User: What surface of the target, a DUF1059 domain-containing protein, does this small helical binder cover?

Target: MKTMTCKQLGGTCDTEFHATSIEEMAELSKKHAMEMIKNGDEPHTKAMREMQELMHFPEGMNAWYENKRKTFDRLPHAEFK

Starting binder: SMENVTRALEGIWFMITKPGEITDPADAQQIIDDIRAAEGEEGITDELRLLLRESRERAQGMLRRLLQ

Reply: A mostly helical face, where the target's hydrophobic Met34, Ile37 and Met48 lie among polar residues such as Lys30, Glu42, Arg49 and Gln52. The binder meets it mainly with its first and third helices. All structures and binding effects here are computed, so experiments might show something different.

User: Is changing the binder's threonine 6 to glutamine and tryptophan 13 to glutamate bad news for binding?

Reply: No, the prediction is about neutral. In the first helix, Gln6 gains a hydrogen bond to target Lys38, while Glu13 keeps the ring's contacts with target Lys30 and Met34 but loses Met48. Gains and losses may cancel. The starting design remains the template, the best so far, on which each mutant is built.

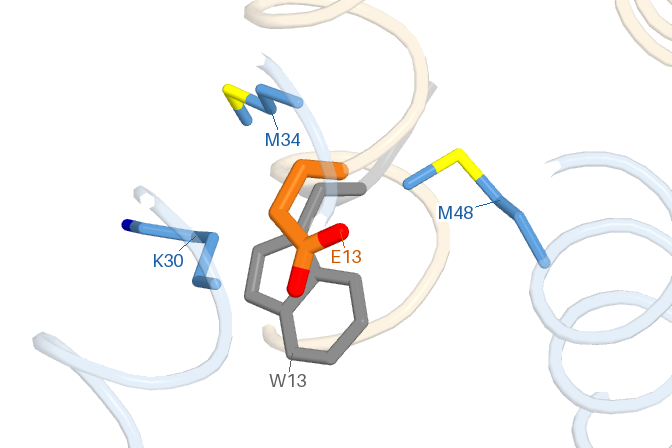
Tryptophan 13 to glutamate near Lys30, Met34 and Met48, with the old side chain gray, the new one orange and target residues blue. Only one of the repeated predictions is pictured each time, with dashes for its possible hydrogen bonds; the text goes by what most predictions agree on, which may be fewer bonds.

User: Leucine 9 to glycine with glutamate 47 to arginine: good idea or bad?

Reply: Bad; predicted binding drops sharply, and no reliable pose emerges. Binder Leu9 packs on target Met34 and Ile37, which glycine has no side chain to cover. Binder Glu47, in the third helix, forms a salt bridge with target Arg49, which arginine could repel.

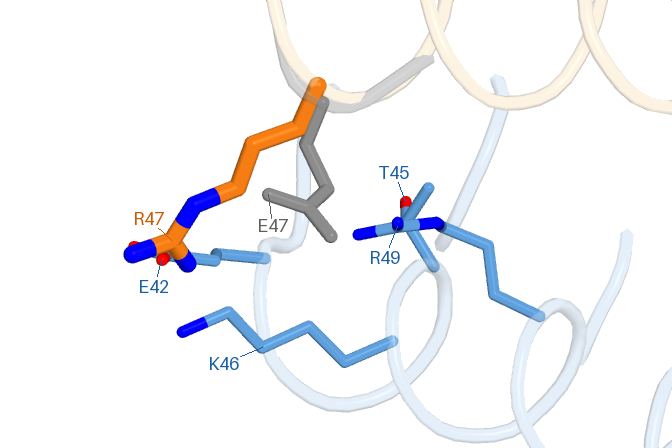
Glutamate 47 to arginine, overlaid on the template's pose, near target Glu42, Thr45, Lys46 and Arg49.

User: What happens when the binder carries isoleucine 16 to leucine and glutamate 47 to leucine?

Reply: Binding probably deteriorates badly, with no dependable placement of the binder. Leucine at 47 cannot pair with target Arg49, and reshaping position 16 may disturb its packing against target Gln52. Either could contribute.

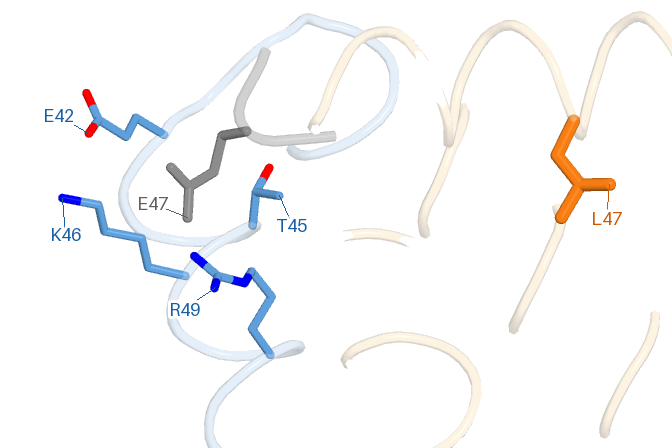
Glutamate 47 to leucine, overlaid on the template's pose, beside target Glu42, Thr45, Lys46 and Arg49.

User: What is the expected affinity change for glutamate 47 to isoleucine with leucine 50 to valine?

Reply: A large decrease, and the pose is uncertain. Both original binder residues touch target Arg49. Their replacements branch close to the backbone, which tends to suit helices less well, and neither offers a negative charge.

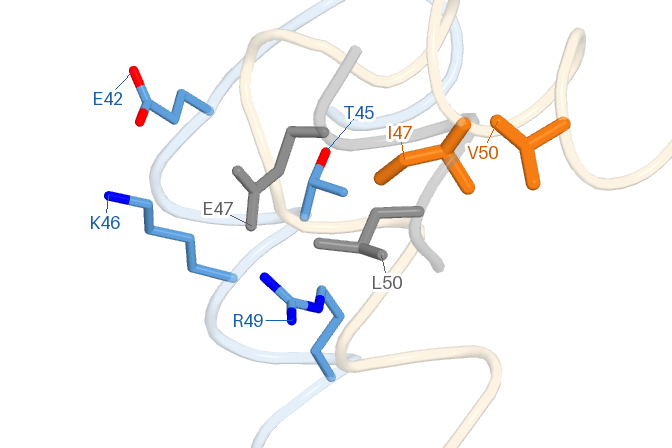
Glutamate 47 to isoleucine and leucine 50 to valine, overlaid on the template's pose, with target Glu42, Thr45, Lys46 and Arg49.

User: State whether isoleucine 16 to threonine with glutamate 47 to glycine is favourable or unfavourable.

Reply: Neither; it looks neutral in the predictions. Gly47 gives up the bridge to target Arg49, but also removes a negative charge near target Glu42. Thr16 adds target Met51 and Met55 to its Gln52 contact, and binder Arg58 pairs with target Glu53. The bridge from 47 thus seems dispensable, at least with such compensation. The template stays.

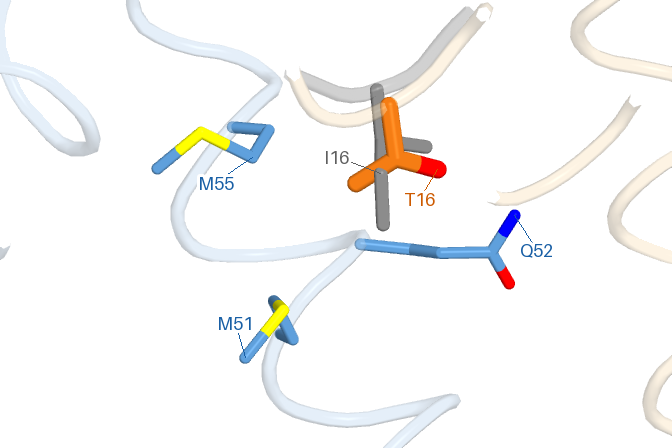
Isoleucine 16 to threonine beside target Met51, Gln52 and Met55.

User: Is methionine 15 to glutamine with leucine 51 to aspartate bad news?

Reply: Yes, predicted binding suffers heavily, leaving no trustworthy pose. Binder Met15 only grazes target Gln52, whereas Leu51 packs against target Thr45, Met48 and Arg49. Burying a charge there is the likelier problem.

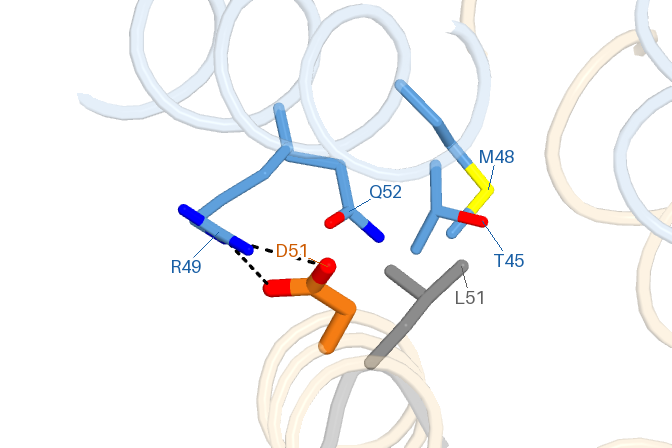
Leucine 51 to aspartate among target Thr45, Met48, Arg49 and Gln52.

User: Leucine 51 to tryptophan with serine 55 to histidine: good idea or bad?

Reply: Bad; computed binding falls steeply, and the binder finds no convincing position. The rings may be too bulky where binder Leu51 fits against target Met48 and little Ser55 hydrogen-bonds to target Gln52.

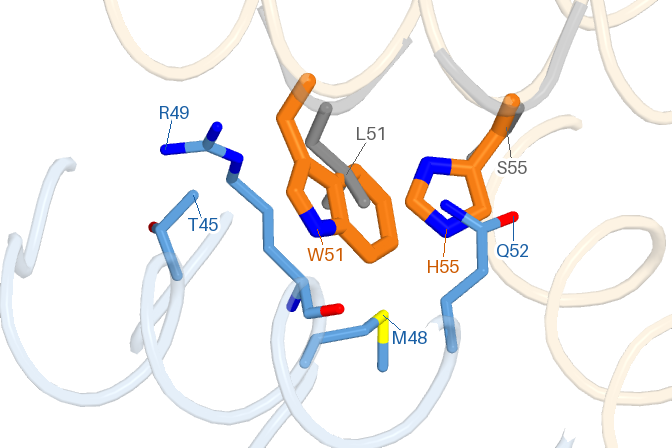
Leucine 51 to tryptophan and serine 55 to histidine, overlaid on the template's pose, near target Thr45, Met48, Arg49 and Gln52.

User: What happens with glutamate 47 to lysine and leucine 51 to proline?

Reply: Binding probably weakens greatly, and the pose cannot be trusted. Lysine brings positive charge toward target Lys46 and Arg49. Proline removes leucine's packing and may distort the binder's third helix.

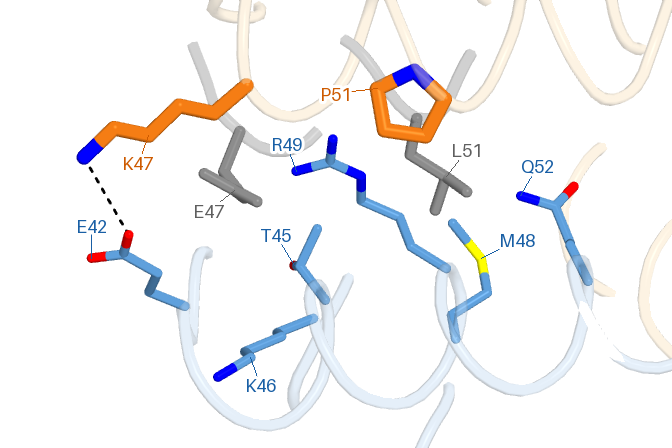
Leucine 51 to proline and glutamate 47 to lysine, with target Glu42, Thr45, Lys46, Met48, Arg49 and Gln52.

User: What affinity change is expected for tryptophan 13 to phenylalanine with arginine 58 to phenylalanine?

Reply: An increase. The smaller Phe13 still covers target Lys30, Met34 and Met48. Phe58 trades arginine's backbone hydrogen bonds for packing on target Met55 and His56. Binder Ser55 loses its hydrogen bond, but Ile12 and Ile16 now reach target Met48, and Met15 reaches target Met55, suggesting a snugger hydrophobic fit. This mutant becomes the template.

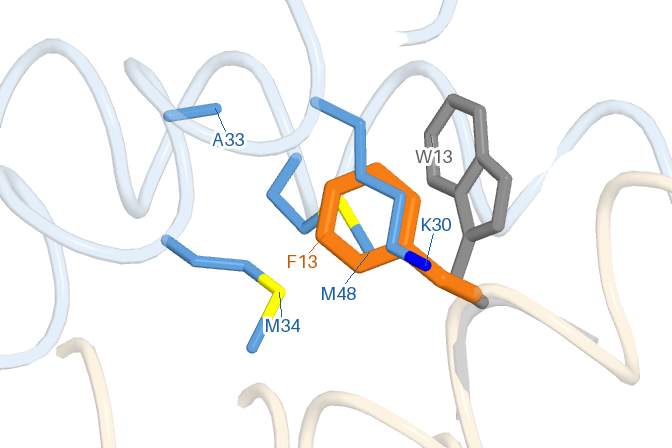
Tryptophan 13 to phenylalanine against target Lys30, Ala33, Met34 and Met48.

User: Is glutamate 47 to arginine with glutamate 54 to methionine favourable or unfavourable?

Reply: Strongly unfavourable, as modelled. Both binder glutamates form salt bridges with target Arg49. Arg47 pairs with target Glu42 instead, and Met54 hardly reaches Arg49. The new pairing apparently cannot make up for leaving that arginine without these partners.

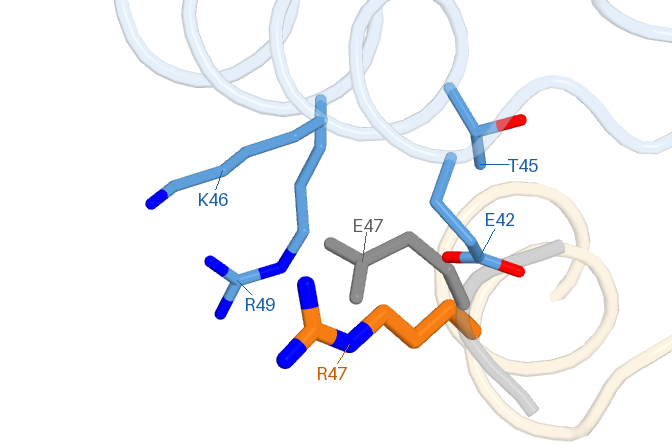
Glutamate 47 to arginine near target Glu42, Thr45, Lys46 and Arg49.

User: Is glutamate 47 to threonine with leucine 50 to tryptophan bad news?

Reply: Yes, predicted binding declines. Thr47 hydrogen-bonds to target Glu42 but no longer bridges to Arg49. Trp50 lies against that arginine as leucine does, yet binder Glu54 loses its bridge too, perhaps because the ring crowds the site.

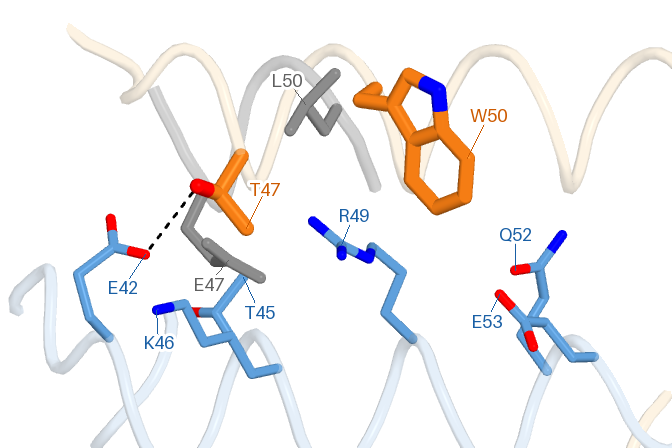
Glutamate 47 to threonine and leucine 50 to tryptophan, with target Glu42, Thr45, Lys46, Arg49, Gln52 and Glu53.

User: Isoleucine 16 to methionine with leucine 50 to glutamine: good idea or bad?

Reply: Good; predicted affinity rises. Met16 touches the same target residues as isoleucine in the template: Met48, Met51, Gln52, Met55 and Met61. Gln50 still rests on target Arg49, and binder Ser55 regains its hydrogen bond to target Gln52. Flexible methionine may fit better, and glutamine may suit the charged surroundings, but their effects are not separable. Both enter the template.

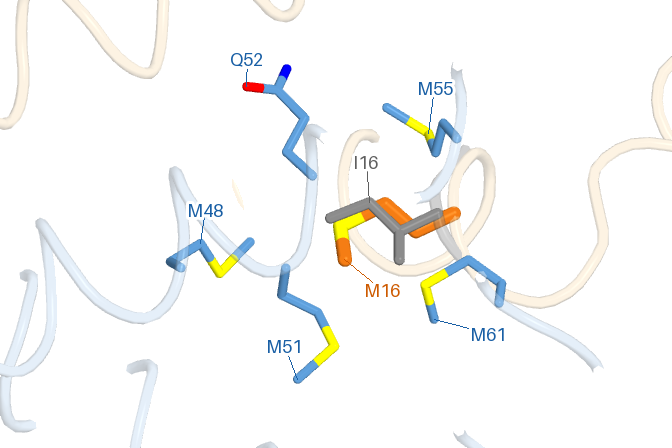
Isoleucine 16 to methionine among target Met48, Met51, Gln52, Met55 and Met61.

User: What happens with leucine 9 to isoleucine and phenylalanine 13 to glutamine?

Reply: Binding probably worsens substantially. Ile9 still meets target Met34 and Ile37. Gln13 hydrogen-bonds to the backbone of target Lys30 but loses Met34. Losing the ring may matter, although glutamate here is tolerated in the earlier mutant, so isoleucine's shape could also be responsible.

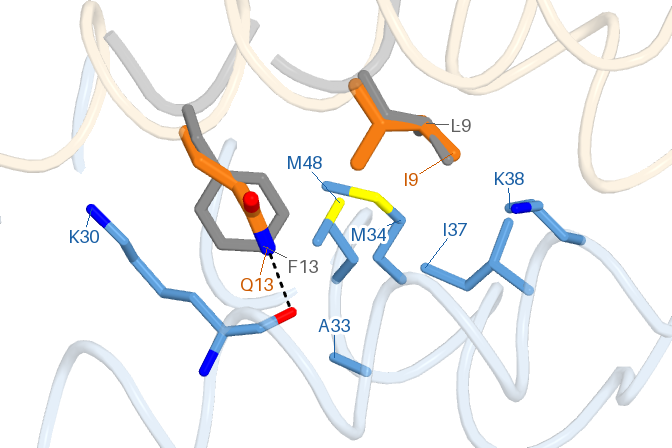
Phenylalanine 13 to glutamine and leucine 9 to isoleucine, with target Lys30, Ala33, Met34, Ile37, Lys38 and Met48.

User: What is the expected affinity change for glutamine 50 to histidine with glutamate 54 to lysine?

Reply: A large decrease. His50 stays against target Arg49, but Lys54 gives up the salt bridge and merely brushes target Gln52. Binder Glu47 also packs less on Arg49. Position 54 appears to need its negative charge, despite nearby target Glu53.

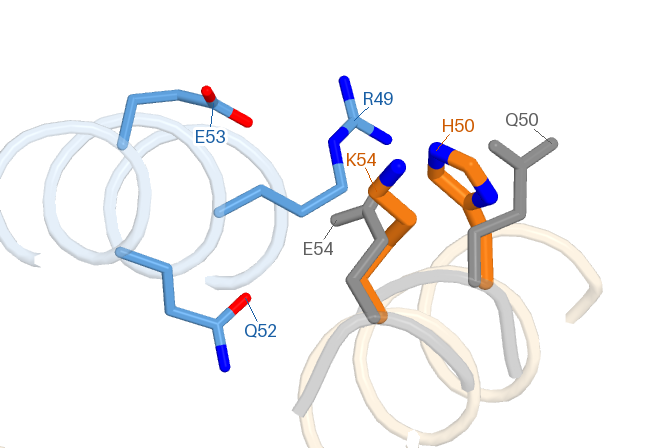
Glutamate 54 to lysine and glutamine 50 to histidine near target Arg49, Gln52 and Glu53.

User: State whether methionine 2 to asparagine with serine 55 to alanine is favourable or unfavourable.

Reply: Favourable, according to the predictions. Asn2, near the binder's tip, loses methionine's contact with target Lys38. Ala55 loses serine's hydrogen bond to target Gln52, which bonds to the backbone of binder Leu51 instead. These contacts do not readily explain the gain, though alanine may stabilize the helix. This is the new template.

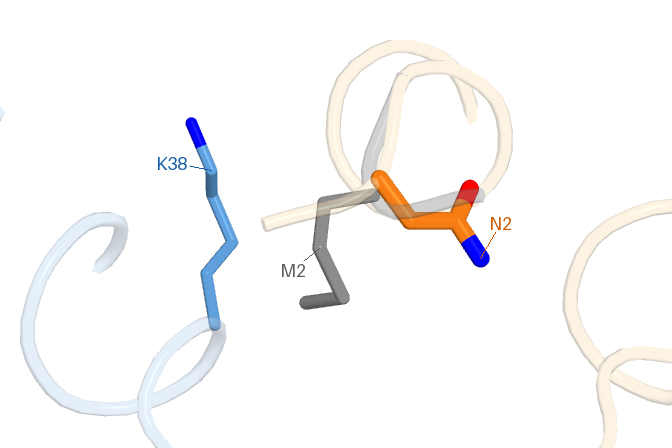
Methionine 2 to asparagine near target Lys38.

User: Is leucine 9 to serine with phenylalanine 13 to lysine bad news?

Reply: Yes, modelled binding suffers severely, and no pose is reliable. Both hydrophobic side chains over target Met34 become polar, and lysine puts a positive charge near target Lys30. The first helix plausibly loses its grip.

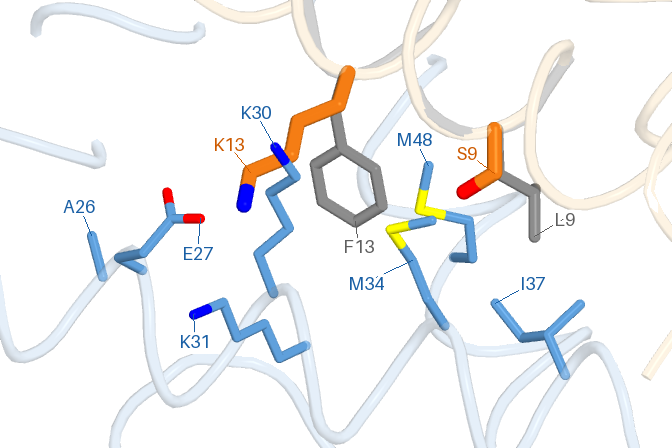
Phenylalanine 13 to lysine and leucine 9 to serine, overlaid on the template's pose, with target Ala26, Glu27, Lys30, Lys31, Met34, Ile37 and Met48.

User: Arginine 36 to glutamate with phenylalanine 58 to arginine: good idea or bad?

Reply: Bad; expected affinity drops a long way. Arg58 forms a salt bridge with target Glu53 but abandons the packing on target Met55 and His56. Position 36, in the binder's second helix, has no lasting target contact either way. That points to the lost ring, though an indirect effect of Glu36 remains possible.

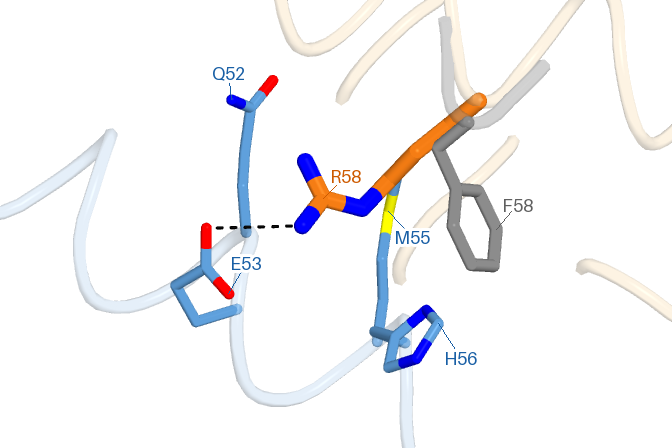
Phenylalanine 58 to arginine beside target Gln52, Glu53, Met55 and His56.

User: What happens with valine 5 to arginine and glutamate 54 to aspartate?

Reply: Binding probably deteriorates. Arg5 hydrogen-bonds to the backbone of target Lys38, which valine only grazes, and Asp54 keeps the bridge to target Arg49. Binder Leu48 loses contact with target Ile37. The cause is unclear, though aspartate is shorter and less suited to a helix than glutamate.

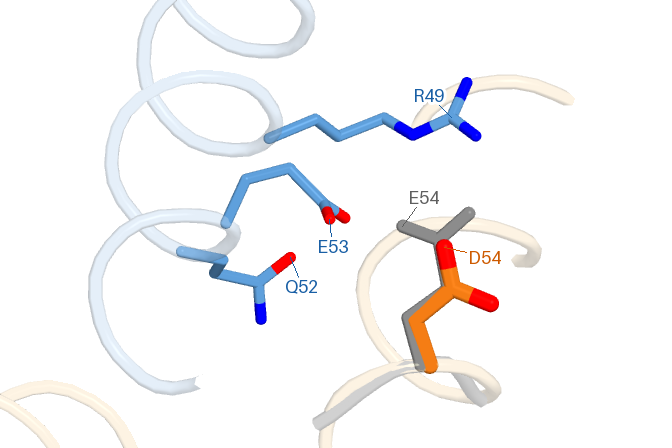
Glutamate 54 to aspartate near target Arg49, Gln52 and Glu53.

User: Which design comes out best?

Reply: The template carrying Asn2, Phe13, Met16, Gln50, Ala55 and Phe58. It is predicted to bind far better than the starting design, with a confidently modelled interface.

Its sequence: SNENVTRALEGIFFMMTKPGEITDPADAQQIIDDIRAAEGEEGITDELRQLLREAREFAQGMLRRLLQ

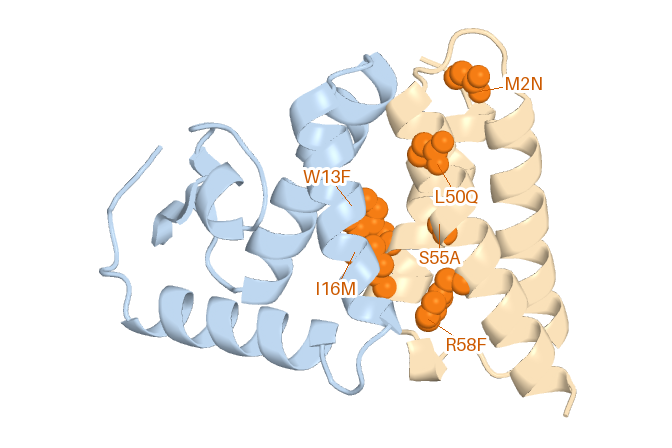
The final complex, with the target pale blue, the binder pale orange and side chains that differ from the start as orange spheres.

User: What does this target want from a binder?

Reply: The predictions favor hydrophobic coverage of its methionine-rich face. That means binder Leu9 on target Met34 and Ile37, Phe13 on target Lys30, Met34 and Met48, and Met16 in the methionine cluster around target Gln52. From the third helix, they favor Leu51 against target Thr45, Met48 and Arg49, and Phe58 on target Met55 and His56.

Around target Arg49, they favor binder glutamates at 54 and, less strictly, 47, with glutamine at 50. A small alanine suits binder position 55.

They disfavor positive charge at binder positions 47 and 54, small polar residues or glycine at 9, and aspartate, proline or tryptophan at 51. New hydrogen bonds or salt bridges do not reliably repay lost packing. Because every mutant pairs two substitutions, each single-position preference remains an inference.